# Designing an antibody against an acyl carrier protein

The target, an acyl carrier protein from Amycolatopsis: MQRQELADFIDLKMRAAADVDGSVEIRRDSRILDDLGIDSIGVVELITTIEDELGVSIPDSALVYKNMVVAGDLKDQILGAVAGDDGVR

The starting antibody Fv: VH: QVQLQQSGPEDVKPGASVKISCKASGYSITSFRYIWNWVKQSPGKGLEWLAHILLDGPTEYNPSLKSRATLTVDKSSSTVYLELRSLTSEDSSVYYCARTDIPESGIRIAYWGQGTTVTVSS VL: DIVMTQTPSSLPVSLGDQASISCRSSQSLLRINGKTNLEWYLQKPGQSPKLLIYKVSNRASGVPDRFSGSGSGTDFTLKISRVEAEDLGIYYCFQQTHYPFTFGAGTKLELK

The site includes a hydrophobic helix face (Ile41, Val44, Ile47), several acids (Asp19, Asp39, Glu45, Glu51, Asp52, Asp60), and Leu63 and Tyr65. Target residues have no prefix; H: and L: mark the antibody's heavy and light chains, each numbered sequentially.

Every structure and outcome here is computed, not measured. Each step mutates the incumbent, the best design so far, and is judged against it.

## Step 1

What does H:Pro58Val/H:Glu104Lys/L:Asn37Asp do? The proline touches Ser40 and Tyr65, the glutamate sits against like-charged Asp52, and the asparagine has no steady contact.

Result: The variant comes out ahead in the prediction and becomes the incumbent. H:Lys104 meets Glu51, Asp52 and the Val56 backbone, while H:Val58 lies against Tyr65 and Lys66. Relieved repulsion plausibly helps, although L:Asp37 adds a like charge near Glu45.

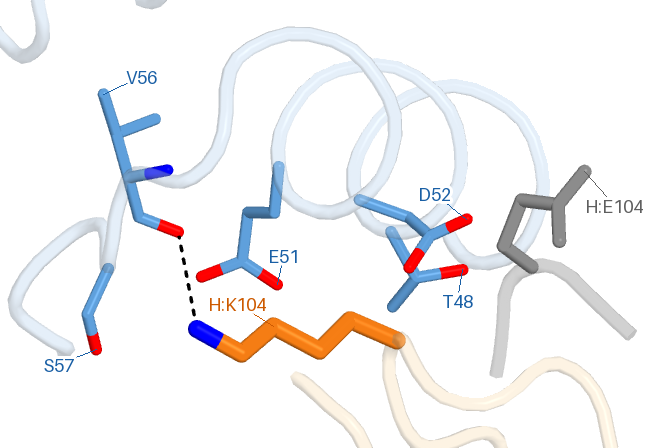
H:Glu104Lys near Glu51 and Asp52, old binder overlaid on the new pose, with the old side chain gray, the new orange and target residues blue. Only one of the repeated predictions is pictured each time, with dashes for its possible hydrogen bonds; the text counts only contacts that most of the models share.

## Step 2

How does H:Thr30Ile/H:Ser31Thr/H:Arg33Lys/L:Asn33Phe fare? H:Thr30 grazes Asp60, H:Ser31 hydrogen-bonds to it, H:Arg33 pairs with Glu51 and Asp60, and L:Asn33 bonds to the Ala17 backbone.

Result: It falls far behind in the prediction. H:Lys33 keeps only the Glu51 salt bridge, H:Thr31 loses its hydrogen bond, and L:Phe33 merely rests on Ala16. These polar losses may add up.

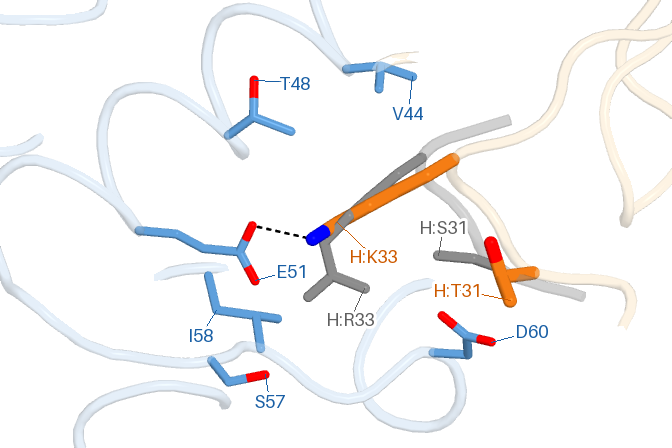
H:Arg33Lys/H:Ser31Thr near Glu51 and Asp60.

## Step 3

What about H:Ser31Lys/L:Arg31Lys/L:Ile32His? The serine bonds to Asp60, the arginine pairs with Asp19, and the isoleucine contacts Asp19 and Val20.

Result: The prediction puts it behind. H:Lys31 pairs with Glu51 instead, L:Lys31 loses the salt bridge, and L:His32 adds Asp21. Neighboring H:Phe32 leaves Ile47 and Leu63, a possible cost in hydrophobic burial.

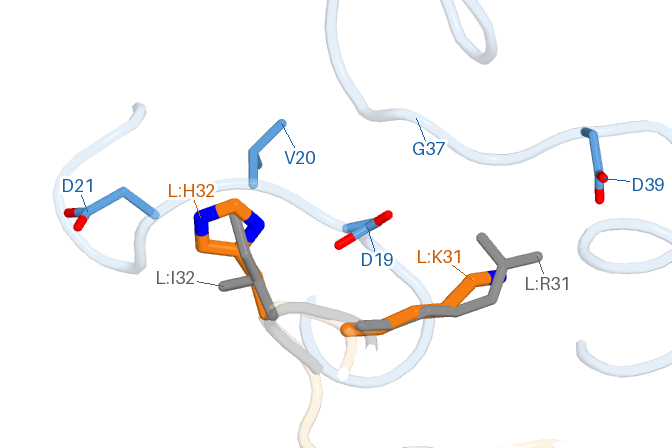
L:Ile32His/L:Arg31Lys beside Asp19, Val20 and Asp21.

## Step 4

What follows from H:Ser31Thr/L:Tyr99Asn/L:Phe101Ile? The serine bonds to Asp60, the tyrosine touches and bonds to Asp39, and the phenylalanine covers Ile41.

Result: This one comes out far behind. Both light-chain replacements lose steady contact, probably being too short, and the Asp60 bond disappears.

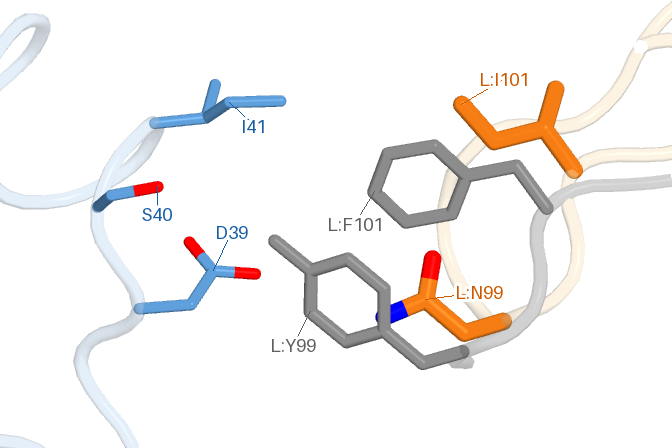
L:Tyr99Asn/L:Phe101Ile near Asp39 and Ile41.

## Step 5

How does H:Ser31Pro/L:Asp37Ile compare? The serine bonds to Asp60; the aspartate lies near like-charged Glu45.

Result: It lands behind in the prediction. The repulsion goes, but proline has no hydroxyl for Asp60, and H:Phe32 loses its backbone bond to Tyr65. Those losses apparently weigh more.

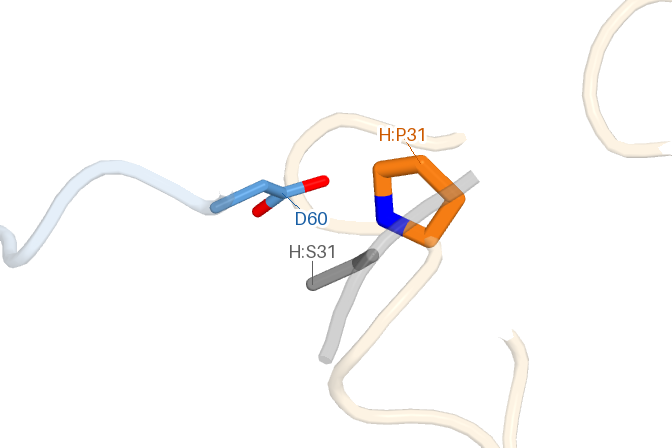
H:Ser31Pro beside Asp60.

## Step 6

What does H:Arg33Asp/L:Asn33Val/L:Tyr99Asp do? The originals engage Glu51 and Asp60, the Ala17 backbone, and Asp39, respectively.

Result: The variant finishes far behind, with no reliable predicted pose. Without contacts to inspect, no single mutation can be blamed.

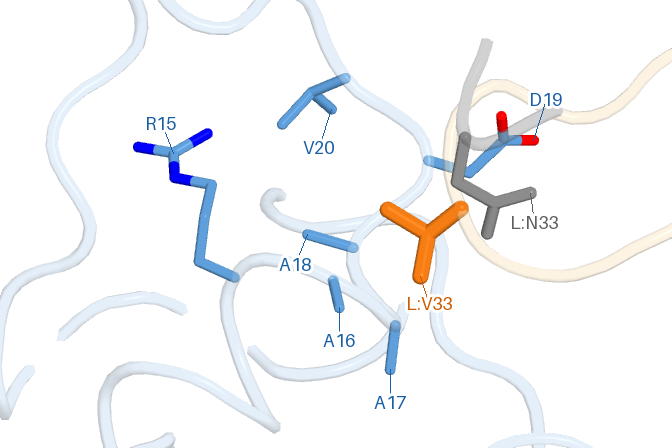
L:Asn33Val near Ala17 and Ala18, with the variant overlaid on the earlier pose.

## Step 7

What about H:Leu54Ile/H:Asp56Trp/L:Tyr99Phe? The leucine touches Ser40 and Tyr65, the aspartate bonds to the Tyr65 and Lys66 backbone, and the tyrosine bonds to Asp39.

Result: It comes out about level, so the incumbent stays. H:Ile54 shifts toward Ile41 and Val44, H:Trp56 rests on Tyr65, and L:Phe99 releases Asp39, which L:Arg31 picks up. The new contacts may offset the lost hydrogen bonds.

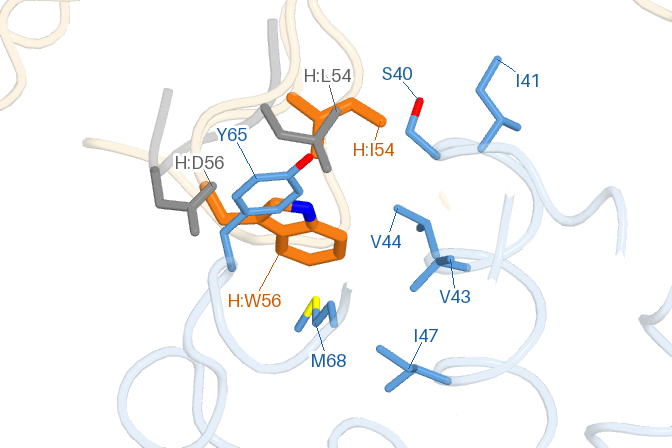
H:Asp56Trp/H:Leu54Ile near Ser40, Val44 and Tyr65.

## Step 8

How does H:Arg33Gly/L:Asn33Ser fare? The arginine reaches Thr48, Glu51, Ile58 and Asp60; the asparagine bonds to Ala17.

Result: The prediction leaves it far behind. Glycine only brushes Val44 and Thr48, and serine trades Ala17 for a backbone bond to Asp19. Either the vacated space or the lost Ala17 bond could be responsible.

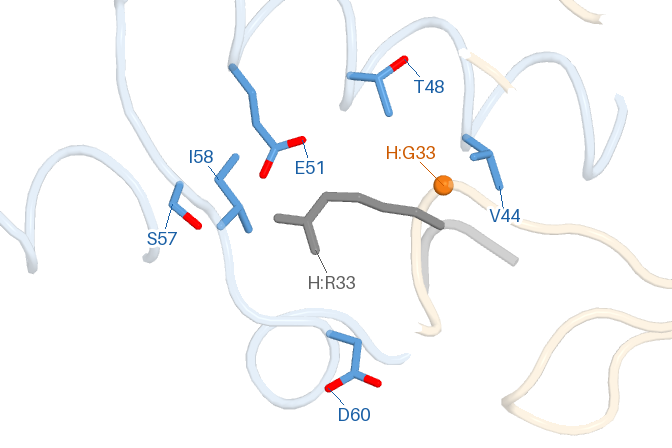
H:Arg33Gly near Thr48, Glu51 and Asp60.

## Step 9

What follows from H:Leu55Phe/L:Ile32Leu/L:Gln96Arg/L:His98Tyr? L:Ile32 contacts Asp19 and Val20, L:Gln96 grazes Ile41, and the other two have no steady contact.

Result: It comes out behind. H:Phe55 reaches Tyr65, L:Arg96 pairs with Glu45, and L:Leu32 keeps the old contacts. H:Ile102 leaves Glu45, perhaps crowded by the arginine, but the contacts give no clear explanation.

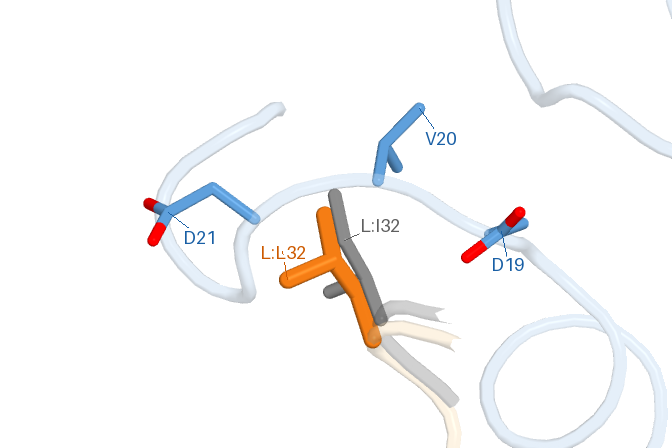
L:Ile32Leu beside Asp19 and Val20.

## Step 10

What does H:Ser31Gly/L:Tyr99Arg/L:Phe101Leu do? The originals contact Asp60, Asp39 and Ile41, respectively.

Result: It trails far behind in the prediction. L:Arg99 pairs with Asp39, but H:Gly31 offers Asp60 only a backbone bond, and L:Leu101 loses Ile41. The salt bridge seemingly cannot make up for two lost rings and a hydroxyl.

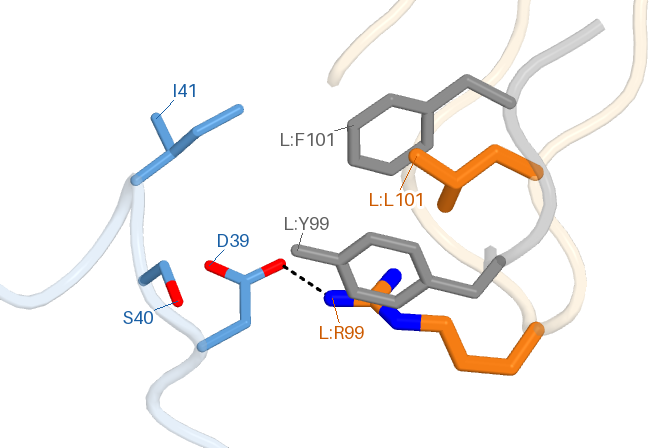
L:Tyr99Arg/L:Phe101Leu near Asp39 and Ile41.

## Step 11

How does H:Thr100Leu/L:Ile32Leu compare? The threonine has no steady contact; the isoleucine touches Asp19 and Val20.

Result: The pair comes out ahead in the prediction and joins the incumbent. Neither position changes partners, but L:Arg31 gains a salt bridge to Asp39 and L:Gln96 settles on Ile41. The benefit may be indirect, through loop shape.

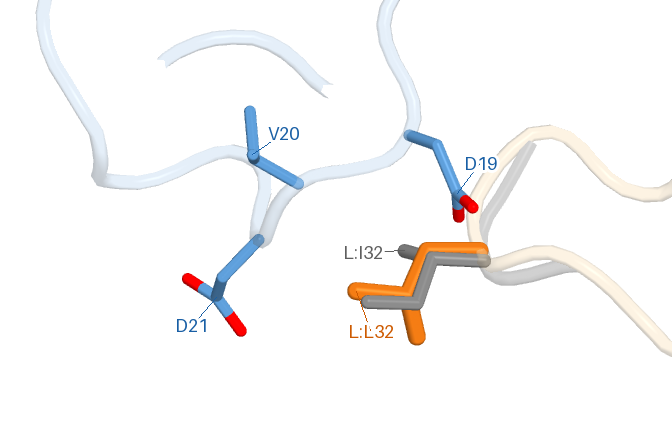
L:Ile32Leu against Asp19 and Val20.

## Step 12

What about H:Leu54Val/H:Pro103Asp/L:Leu32Ile/L:Asn33Arg? H:Leu54 touches Ser40 and Tyr65, H:Pro103 grazes Thr48, L:Leu32 contacts Asp19 and Val20, and L:Asn33 bonds to Ala17.

Result: The variant slips behind. L:Ile32 keeps its partners, but H:Val54 loses Ser40, H:Asp103 holds nothing, and L:Arg33 drops the Ala17 bond, perhaps being too long for that loop.

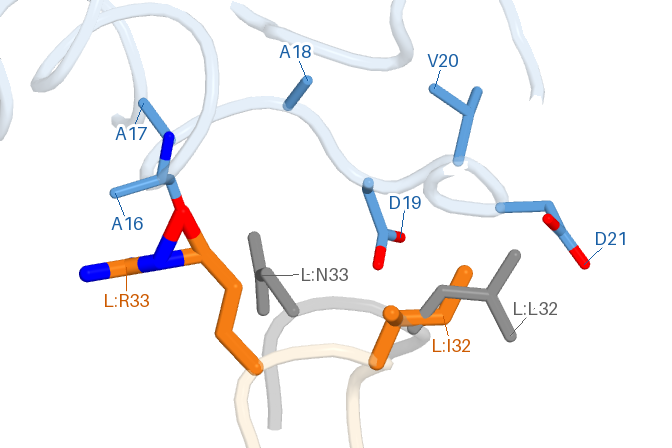
L:Asn33Arg/L:Leu32Ile near Ala17, Asp19 and Val20.

## Step 13

How does H:Phe32Leu/L:Asn33Gly/L:Lys35Tyr fare? The phenylalanine spans Ile47, Ile58, Asp60, Leu63 and Tyr65, the asparagine bonds to Ala17, and the lysine pairs with Glu45.

Result: In the prediction it ends far behind. H:Leu32 keeps only Asp60 and Tyr65, and both light-chain polar links vanish. Weakening both ends of the interface probably contributes.

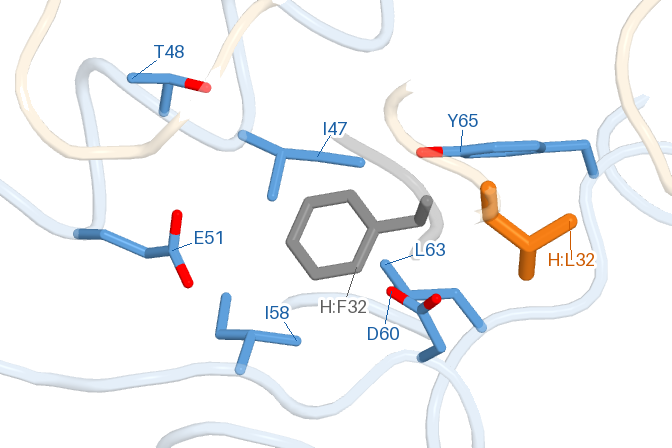
H:Phe32Leu near Ile47, Leu63 and Tyr65.

## Step 14

What follows from H:Arg33Asp/H:Leu55Phe/H:Ile109Ser/L:His98Tyr? The arginine pairs with Glu51 and Asp60, the leucine touches Asp60, and the others have no steady contact.

Result: The prediction puts it ahead, and all four mutations are kept. H:Asp33 makes little contact, but H:Phe32 spreads onto Thr48 and Glu51, H:Phe55 covers Asp60, Leu63 and Tyr65, and L:Tyr98 bonds to Asp19. Aromatic packing may compensate for the salt bridges. Three of these mutations appeared in steps 6 and 9, so their company evidently matters.

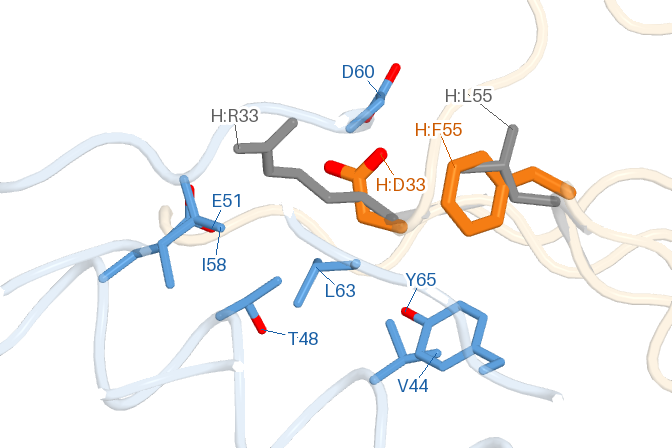
H:Arg33Asp/H:Leu55Phe near Glu51, Asp60, Leu63 and Tyr65.

## Step 15

What does H:Phe32Trp/H:Lys104Phe/L:Tyr99Thr do? The phenylalanine spans Ile47 to Tyr65, the lysine bonds to Val56 and Ser57 beside Glu51 and Asp52, and the tyrosine touches Asp39.

Result: It drops far behind. H:Trp32 packs widely but loses Tyr65, and L:Thr99 loses Asp39. H:Phe104 supplies neither charge nor side-chain hydrogen bonds, likely a poor match for this acidic patch.

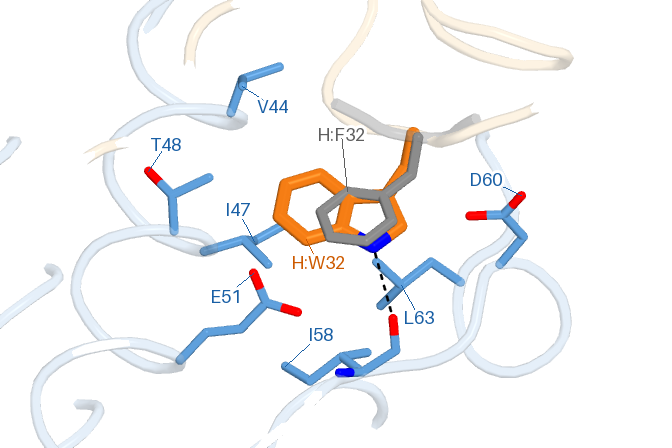
H:Phe32Trp among Val44, Ile47 and Leu63.

## Step 16

What about H:His52Phe/H:Phe55Val/L:Asn33Lys? The histidine grazes Ser40, the phenylalanine covers Asp60, Leu63 and Tyr65, and the asparagine bonds to the Ala17 and Ala18 backbone.

Result: This variant comes out far behind in the prediction. H:Phe52 gains Ile41 and L:Lys33 bonds to Arg15 and Ala18, but H:Val55 only skims Asp60. Lost packing and H:Asp33 nearing Glu51 are plausible costs.

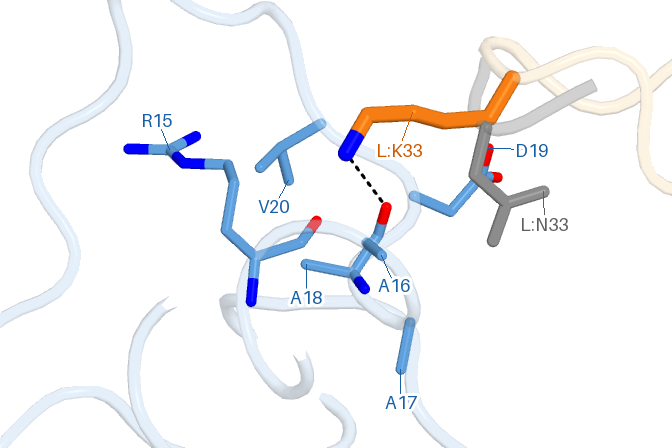
L:Asn33Lys near Arg15, Ala17 and Ala18.

## Step 17

How does H:Phe32Leu/H:Ile102Phe/L:Arg31Ala compare? The phenylalanine spans Ile47 to Tyr65, the isoleucine contacts Val44, Glu45 and Thr48, and the arginine engages Asp19 and Asp39.

Result: The incumbent stays far ahead in the prediction. H:Leu32 loses Ile47 and Tyr65, H:Phe102 gains Ile41 but loses the Thr48 bond, and alanine cannot pair with Asp39. Again, leucine seems too small for its patch.

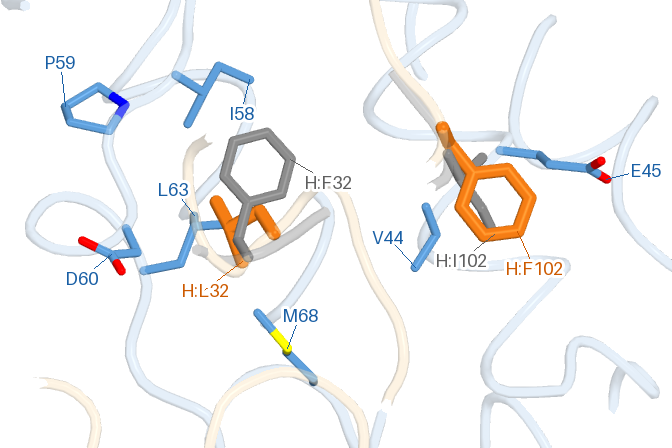
H:Phe32Leu/H:Ile102Phe near Val44, Glu45, Asp60 and Leu63.

## Step 18

What follows from H:Ser31Gln/H:Leu54Gln/H:Phe55Val? The serine bonds to Asp60, the leucine touches Ser40 and Tyr65, and the phenylalanine covers Asp60, Leu63 and Tyr65.

Result: It comes out behind. H:Gln54 adds a hydrogen bond to Ser40, probably too little to offset H:Gln31 losing the Asp60 bond and H:Val55 losing steady contact.

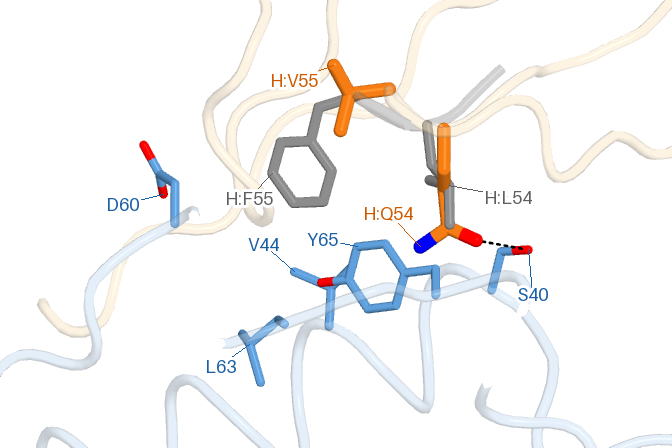
H:Leu54Gln/H:Phe55Val near Ser40, Leu63 and Tyr65.

## What this target wants

The best design, carrying the mutations of steps 1, 11 and 14, comes out far ahead of the start, with a confidently predicted interface: VH: QVQLQQSGPEDVKPGASVKISCKASGYSITSFDYIWNWVKQSPGKGLEWLAHILFDGVTEYNPSLKSRATLTVDKSSSTVYLELRSLTSEDSSVYYCARLDIPKSGIRSAYWGQGTTVTVSS VL: DIVMTQTPSSLPVSLGDQASISCRSSQSLLRLNGKTDLEWYLQKPGQSPKLLIYKVSNRASGVPDRFSGSGSGTDFTLKISRVEAEDLGIYYCFQQTYYPFTFGAGTKLELK

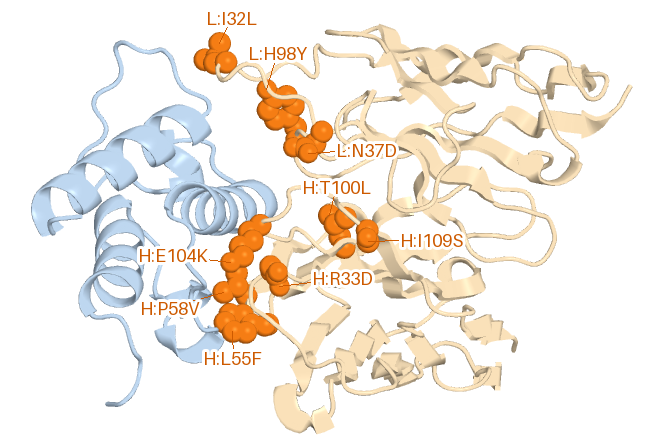
The final complex, target pale blue and binder pale orange, with changed side chains as orange spheres.

Because mutations always came in groups, single-position preferences are inferences. The predictions favor phenylalanines at H:32 and H:55 over Leu63 and Tyr65, and hydrophobic cover for Ile41 and Val44 from L:Phe101, H:Ile35 and H:Ile102. Around that core, they favor positive side chains facing acids: H:Lys104 by Glu51 and Asp52, H:Arg108 and L:Lys55 by Glu45, and L:Arg31 by Asp39.

Short polar residues appear to suit the edges, with H:Ser31 bonding to Asp60 and L:Asn33 to the Ala17 and Ala18 backbone; every variant replacing either comes out behind. L:Leu32 and L:Tyr98 hold Asp19.

The predictions argue against losing the rings at H:32, H:55, L:99 and L:101, and against counting on salt bridges alone: H:Arg33 is dispensable in a design with broader aromatic packing.